The target was an SMI1/KNR4 family protein from Ruminococcus, possibly a single domain of it. The binder was a nanobody, whose three variable loops (CDR1, CDR2 and CDR3) do most of the touching.

Target: MNKVIELIQQRSYGAYRLCPPLEEPQLSQAMTMLPNDLLEILKVSNGILELMTHPKANDGKPFVIGSILYPFDEIVSQTKVFNELYAVEGIVFAGNGAGGYFVIRPDGNIYLYEYVGEEGEYYAEDIIGYISKHYG
Starting template: DVQLVESGGGLVQPGGSLRLSCAASESIARFDAVAWYRQGPGEQRELVAVINSRDETDYADSVKGRFTISRDNAKNMVYLLMSNLRPEDTAVYYCNRYNKSPWGQGTQVTVSS

Predicted complex (target, then binder):
Amino acid sequence: MNKVIELIQQRSYGAYRLCPPLEEPQLSQAMTMLPNDLLEILKVSNGILELMTHPKANDGKPFVIGSILYPFDEIVSQTKVFNELYAVEGIVFAGNGAGGYFVIRPDGNIYLYEYVGEEGEYYAEDIIGYISKHYG
Amino acid sequence: DVQLVESGGGLVQPGGSLRLSCAASESIARFDAVAWYRQGPGEQRELVAVINSRDETDYADSVKGRFTISRDNAKNMVYLLMSNLRPEDTAVYYCNRYNKSPWGQGTQVTVSS
Repeated sequence: MNKVIELIQQRSYGAYRLCPPLEEPQLSQAMTMLPNDLLEILKVSNGILELMTHPKANDGKPFVIGSILYPFDEIVSQTKVFNELYAVEGIVFAGNGAGGYFVIRPDGNIYLYEYVGEEGEYYAEDIIGYISKHYG
Repeated sequence: DVQLVESGGGLVQPGGSLRLSCAASESIARFDAVAWYRQGPGEQRELVAVINSRDETDYADSVKGRFTISRDNAKNMVYLLMSNLRPEDTAVYYCNRYNKSPWGQGTQVTVSS
């Protein structure tokens, strides 16, 4: 099992859901765009959803809070928005639950961008660090 | 980072009611979800109620029918209305962006005769 997914299992007080693996034709595009660590997660699960811990609500349908990790199509669309708004090179892979973005920049580190017009703040060195710091 | 501050706790008799408030430092219209948790002495923090950006709600089984979560985007507030309180509802109550750092200090609710 991917190390990121194992960590989410360990640290979640809430429920999460894995998604079907990223498949062609999007997989080829992702291989040219994404850092390896993120790509390897999407090959196992194309996005990871955060759910309620008990999902009897909503007539048995999952009650989705948001994404722990975006699926590839959301990574693409949010990265485009981010690059236009912030004029910074980076890959948006998750939201902070309050309109902010978690971004992998070319240095490989993760930054949090909360407000348009402000500098991003260093958050963690990798996706494991993001999960460890943000969830729990 | 976004701050959430809990208030409104206190001492109440069994069967009583109490409304907790959660004040946000930022617009709550941007939040994916806000939840109330509680932690009794020697216990792990447990989810009590959650409300998402579409005003969909859910509750722990132990509080369904007695507690109501709501939000007021204009006031940047999330509320937990607690009715028919029981001694087992005694805990520190926390408001949070659904299990995400940072956590506030919480507000104490004590249900006792």

Numbering ran sequentially along each chain. Every structure and every change in binding below was computed; nothing was measured at the bench.

The site posed a mixed chemical problem. Target strand residues F63 and I65 offered greasy surface, while the loop from N96 to G99 offered mostly backbone and very little side chain. Acidic E50 added negative charge. A binder therefore had to cover nonpolar patches, satisfy exposed backbone polar groups and place its charges with care. In the starting template, CDR1 lay along the N96–G99 loop, N52 and E56 of CDR2 packed against F63, and CDR3 used Y98 and K100 around E50, with Y98 also reaching I65.

### Candidate 1: D58→A, Y59→L, Y98→L

Two swaps fell in CDR2 and one in CDR3. Binder D58 packed on target M52, and Y59 had no lasting contact. Y98 packed on E50, L51, M52 and I65, and its side chain hydrogen-bonded to the backbone of L51 and T53.

Together the swaps were predicted to improve binding, and all three were carried into the template. The binder shifted on the target: A58 now packed on N58 and F63, L59 formed a backbone-to-backbone hydrogen bond with N58, and L98 kept only I65. R30 gained a hydrogen bond to the backbone of G99, while E26 lost its bond to Y115. Small and greasy side chains probably suited the nonpolar surface, but the three effects could not be separated.

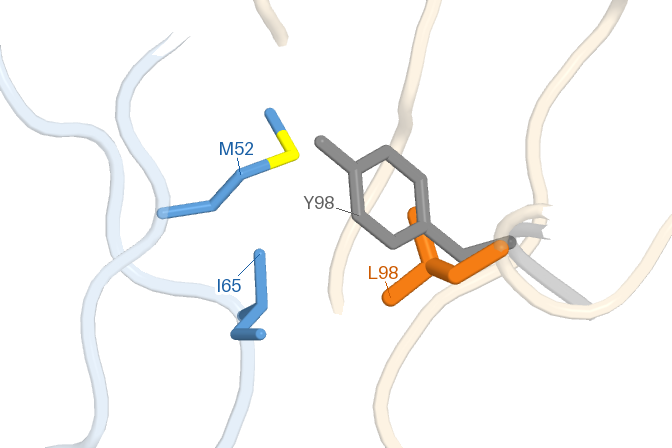
Close-up of Y98→L, with the old binder laid onto the new pose; the old side chain is gray, the new one orange, and target residues M52 and I65 blue. Only one of the repeated predictions is pictured each time, with dashes for its possible hydrogen bonds; the text counts only contacts that most of the models share.

### Candidate 2: N52→L

In the template, N52 of CDR2 packed on F63 and its side chain hydrogen-bonded to the backbone of V64. The swap put a greasy side chain of similar size there.

It was predicted to destabilize the complex by a large margin, so N52 stayed. The model gave no trustworthy placement for L52, so its contacts could not be read. A likely reason is that leucine's side chain cannot hydrogen-bond to V64.

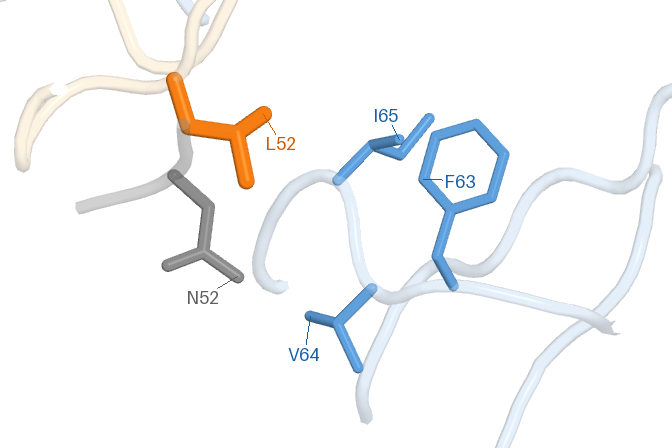
Close-up of N52→L, with target residues F63, V64 and I65.

### Candidate 3: A33→L, N52→W, A58→H

Here one CDR1 position and two CDR2 positions changed to larger side chains. A33 packed on I65, N52 held F63 and the V64 backbone, and A58 packed on N58 and F63.

Predicted binding was severely impaired, and none of the swaps was kept. No dependable pose emerged for the new residues. The added bulk may have been too much for a close-fitting surface, though the result does not show which swap mattered most.

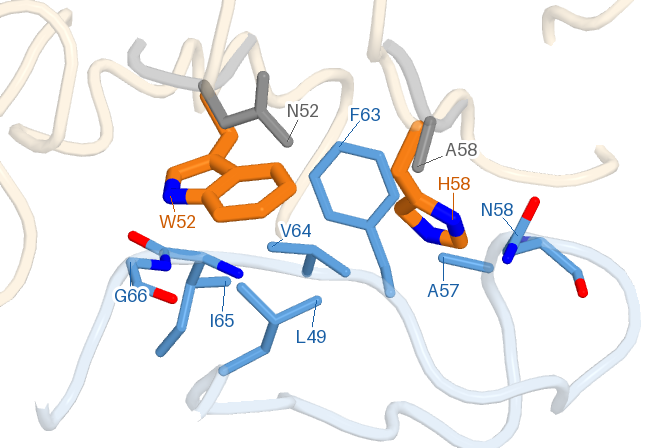
Close-up of N52→W and A58→H, with the variant laid onto the earlier design's pose and target residues L49, A57, N58, F63, V64, I65 and G66.

### Candidate 4: R30→Q, T57→N, A58→Y

R30 of CDR1 packed on G99 and Y101, and its side chain hydrogen-bonded to the G99 backbone. In CDR2, T57 only grazed F63, while A58 packed on N58 and F63.

This set, too, was predicted to destabilize the complex strongly, and the template was left unchanged. The new side chains had no reliable placement. Tyrosine is far larger than alanine and may have crowded position 58, but the loss of R30 could equally have contributed.

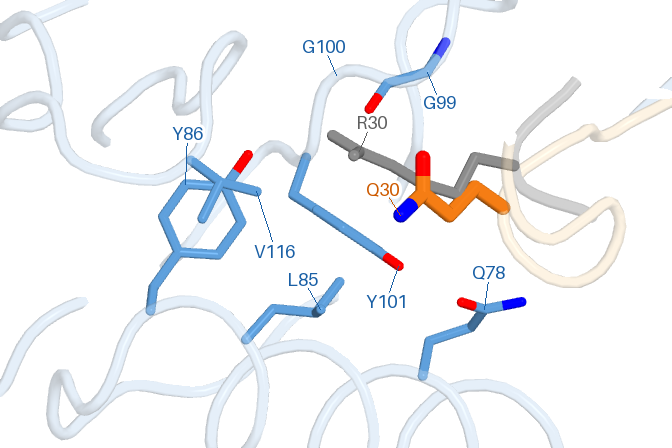
Close-up of R30→Q, with target residues Q78, L85, Y86, G99, G100, Y101 and V116.

### Candidate 5: F31→K

F31 sat in CDR1 and packed on A98 in the target's glycine-rich loop. The swap exchanged an aromatic ring for a flexible, positively charged chain.

The candidate was predicted to impair binding, plainly though not as drastically as the previous three, and F31 was retained. K31 could not be placed with confidence. Lysine's charge was probably a poor match for the small, nonpolar side chain of A98.

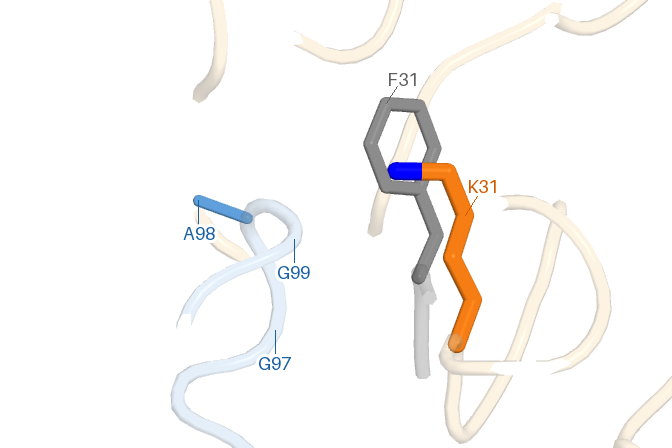
Close-up of F31→K, with target residues G97, A98 and G99.

### Candidate 6: T57→F

T57 lay in CDR2 at the edge of the interface, with only a slight touch on F63. Phenylalanine offered a ring that might have reached further over that residue.

Predicted binding was essentially unchanged, and the swap was not carried forward. F57 still made only marginal contact with F63. R30 gained a backbone-to-backbone hydrogen bond with G99, with no clear predicted benefit. The extra aromatic surface apparently found little to cover.

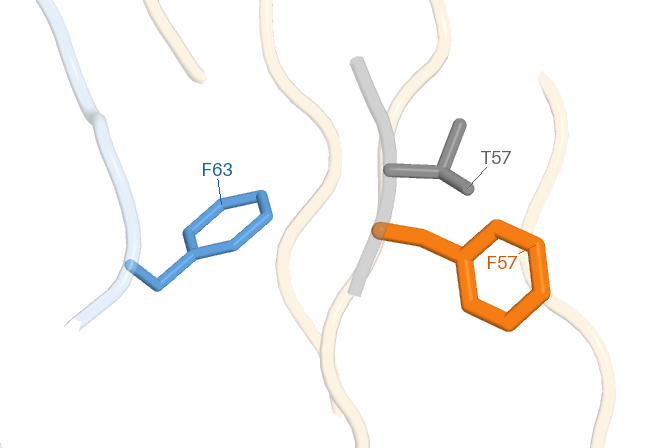
Close-up of T57→F, with target residue F63.

### Candidate 7: T57→Y

The same CDR2 position was changed again, this time to an aromatic side chain with a hydroxyl group. The template still had T57, skimming F63.

The complex was predicted to be neither stabilized nor destabilized to any meaningful degree, and T57 remained. Y57 met F63 as lightly as threonine had. Like phenylalanine, tyrosine seemed to be tolerated here without being put to use.

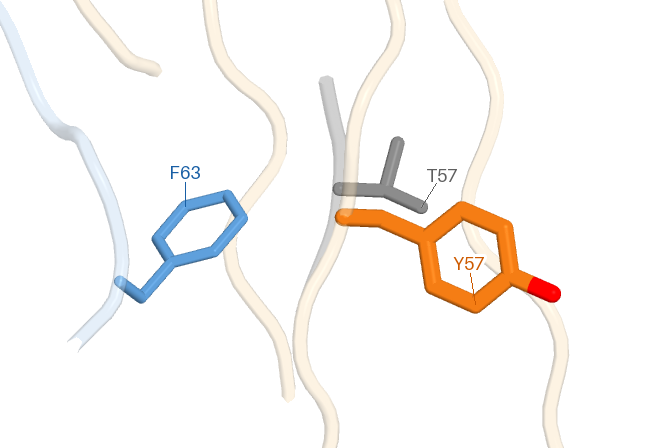
Close-up of T57→Y, with target residue F63.

### Candidate 8: R30→G, A33→G, R54→P

Two CDR1 residues became glycine and one CDR2 residue became proline. R30 packed on G99 and Y101 and hydrogen-bonded to the G99 backbone, A33 packed on I65, and R54 lightly brushed L49 and P71.

The combination was predicted to impair binding severely, and all three template residues were kept. No firm pose was available for the replacements. Glycine has no side chain with which to replace R30's bond to G99, a probable part of the loss; the shares of the other two swaps are unknown.

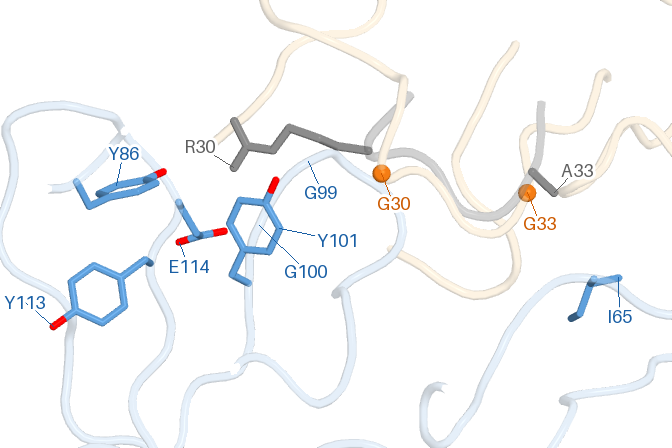
Close-up of R30→G and A33→G, with target residues I65, Y86, G99, G100, Y101, Y113 and E114.

### Candidate 9: N52→R

N52 came up again, still packed on F63 and bonded through its side chain to the V64 backbone. Arginine can also form hydrogen bonds, but it is much longer and carries a positive charge.

A large predicted destabilization followed, and asparagine stayed in the template. R52 had no dependable placement. The ability to hydrogen-bond was evidently not enough by itself; arginine's size and charge were probably unsuited to a spot beside F63.

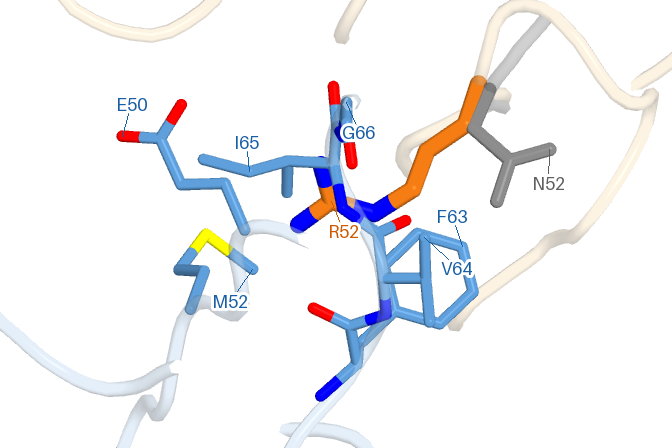
Close-up of N52→R, with the variant laid onto the earlier design's pose and target residues E50, M52, F63, V64, I65 and G66.

### Candidate 10: S53→R

S53, next to N52 in CDR2, had no lasting contact with the target. The swap replaced a short polar side chain with a long, positively charged one.

It was predicted to stabilize the complex, and R53 joined the template. The new side chain formed a salt bridge with E74 on a target helix. Opposite charges meeting where serine had been idle is the likely reason.

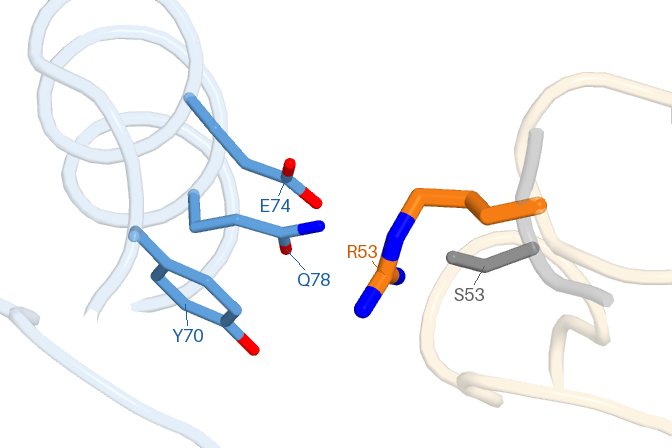
Close-up of S53→R, with target residues Y70, E74 and Q78.

### Candidate 11: E56→L

E56 of CDR2 packed on F63. Leucine removed the negative charge and offered a purely greasy side chain to the same aromatic residue.

Predicted binding fell sharply, and E56 was retained. L56 could not be placed reliably. A greasy residue beside F63 looks reasonable on paper, and the known contacts do not explain why it fared so badly.

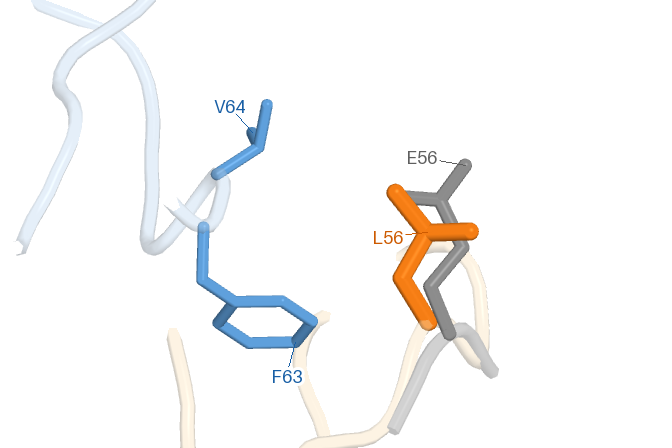
Close-up of E56→L, with the variant laid onto the earlier design's pose and target residues F63 and V64.

### Candidate 12: D32→N, R53→S, L59→Y

D32 of CDR1 packed on G66 and G97 and shared a backbone-to-backbone hydrogen bond with G97. In CDR2, R53 held its salt bridge with E74, and L59 bonded backbone-to-backbone with N58.

The trio was predicted to destabilize the complex by a wide margin, and the template kept its own residues. N32 still packed on both glycines but lacked the bond to G97. S53 made a hydrogen bond to E74, and Y59 kept the bond to N58. Losing the charge pairing at position 53 probably hurt, but the swaps came together and cannot be ranked.

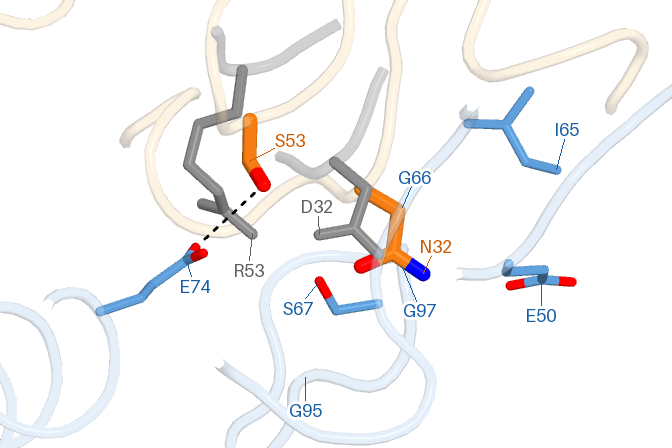
Close-up of D32→N and R53→S, with target residues E50, I65, G66, S67, E74, G95 and G97.

### Candidate 13: R53→K

R53 was bound to E74 by a salt bridge. Lysine kept the positive charge but changed the group that carries it.

The two versions were predicted to bind about equally well, and R53 stayed. K53 also formed the salt bridge with E74. Elsewhere, D1 gained a hydrogen bond to Y115, and L47 packed on M52. Positive charge, more than arginine in particular, seemed to be what this position needed.

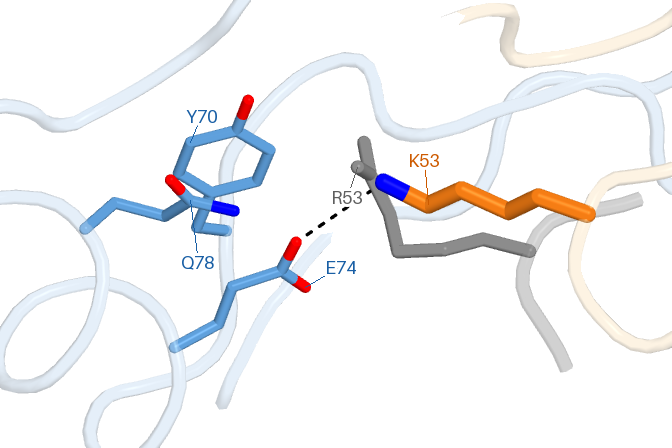
Close-up of R53→K, with target residues Y70, E74 and Q78.

### Candidate 14: D32→N, N52→S, L98→F

This set touched all three loops. D32 packed on G66 and G97 and bonded to the G97 backbone through its own; N52 packed on F63 and bonded to V64; L98 packed on I65.

It was predicted to impair binding greatly, and no swap was adopted. F98 spread over M52, F63 and I65, and new salt bridges joined R54 to D73 and E56 to R17. Yet S52 merely skimmed V64, and N32 lacked the G97 bond. Serine's shorter side chain probably gave up N52's hold on V64, although the blame cannot be divided with certainty.

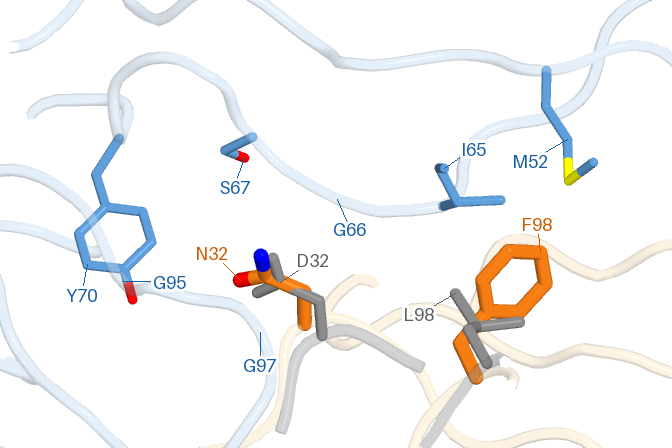
Close-up of D32→N and L98→F, with target residues M52, I65, G66, S67, Y70, G95 and G97.

### Candidate 15: D32→N, N52→V, L98→V

The same three positions changed, now with valine at 52 and 98. The template contacts were as before: D32 on G66 and G97, N52 on F63 and V64, and L98 on I65.

The complex was again predicted to be strongly destabilized, and the template did not change. No credible pose was found for the new residues. Valine's side chain cannot form hydrogen bonds, so the loss of N52's bond to V64 is a plausible contributor, not an isolated cause.

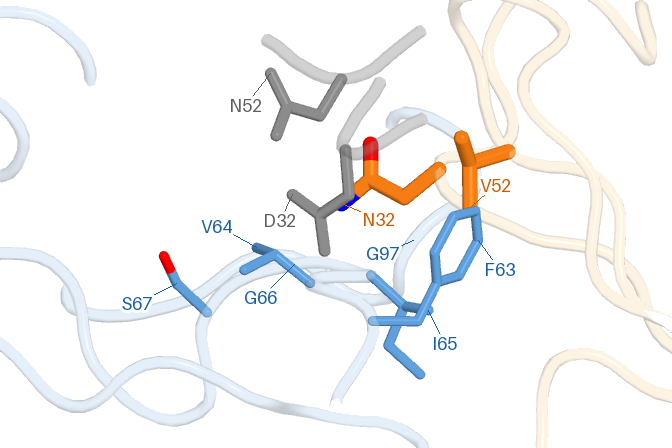
Close-up of D32→N and N52→V, with target residues F63, V64, I65, G66, S67 and G97.

### Candidate 16: A29→L

A29 sat in CDR1 and made only glancing contact with helix residue Q78. Leucine kept the position nonpolar but made it larger.

The swap was predicted to improve binding, and L29 entered the template. The backbone of L29, not its side chain, now hydrogen-bonded to Q78. The contacts therefore leave the benefit of the larger side chain itself unexplained.

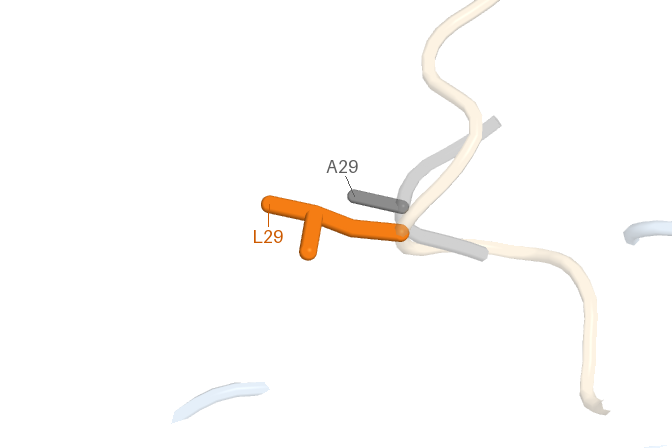
Close-up of A29→L; no target residue is close enough to be drawn.

### Candidate 17: R54→G

R54, beside R53 in CDR2, had only a faint contact with E74. Glycine removed the whole side chain, charge included.

A large loss of binding was predicted, and R54 was kept. G54 had no steady contact. R30 no longer packed on L85, and D61 lost its hydrogen bond to the N58 backbone. Removing positive charge near E74 may have contributed, but so faint a contact hardly accounts for so large a drop.

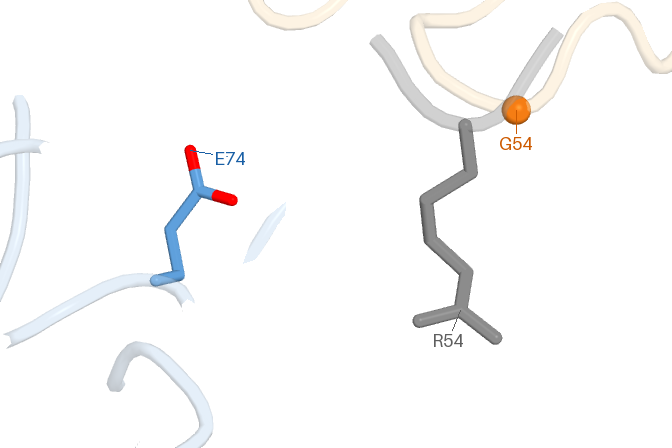
Close-up of R54→G, with target residue E74.

### Candidate 18: L29→Y, A58→V, L98→V

One swap fell in each loop. The L29 backbone bonded to Q78, A58 packed on N58 and F63, and L98 packed on I65.

Together they were predicted to destabilize the complex severely, and all three were left out. V58 packed on A57, N58 and F63, V98 still met I65, and K100 gained a salt bridge with E50. However, Y29 had no lasting contact, and L59 lost its backbone bond to N58. Tyrosine's size and polarity may have suited position 29 poorly, but no single swap can be held responsible.

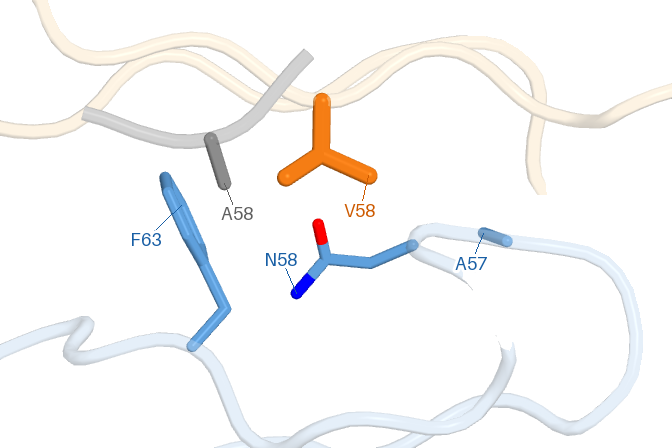
Close-up of A58→V, with target residues A57, N58 and F63.

### The final template

The best design combined D58→A, Y59→L, Y98→L, S53→R and A29→L, and was predicted to bind far better than the starting template.

Final template: DVQLVESGGGLVQPGGSLRLSCAASESILRFDAVAWYRQGPGEQRELVAVINRRDETALADSVKGRFTISRDNAKNMVYLLMSNLRPEDTAVYYCNRLNKSPWGQGTQVTVSS

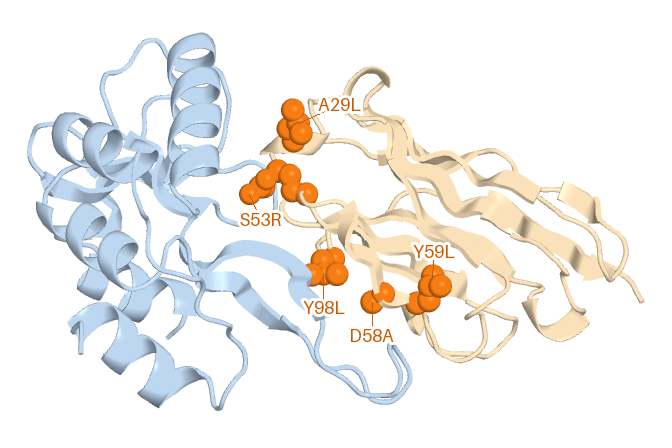
The whole final complex, with the target pale blue, the binder pale orange, and the side chains that differ from the start shown as orange spheres.

### What this target wants from a binder

The predictions favor a compact polar residue at position 52. Asparagine packed near F63 and bonded to the V64 backbone, and leucine and arginine each failed there alone. Tryptophan, serine and valine also fared badly, though always alongside other swaps. Position 53 favors positive charge facing E74: arginine and lysine were predicted to be nearly equal, while serine appeared only in a losing set.

In CDR1, F31 suits A98 better than lysine does. Leucine at 29 is favored over alanine, for reasons the contacts leave open. R30, D32 and A33 are best kept, since every set that changed them lost predicted binding, but none was tested alone. R30 holds the G99 backbone, D32 meets G66 and G97, and A33 fits against I65.

Alanine at 58 and leucine at 98 belonged to a winning set. Larger residues at 58, and phenylalanine or valine at 98, appeared only in losing ones, so small at 58 and leucine at 98 are sensible but unproven preferences. E56 and R54 should also stay, even though their contacts do not fully explain why. Position 57 tolerates aromatic residues without predicted gain.

Overall, the predictions favor matching charge to E74, keeping the polar hold on V64, and covering I65 with modest greasy side chains. They warn against adding bulk or charge beside F63, and against judging a swap by its new contacts alone.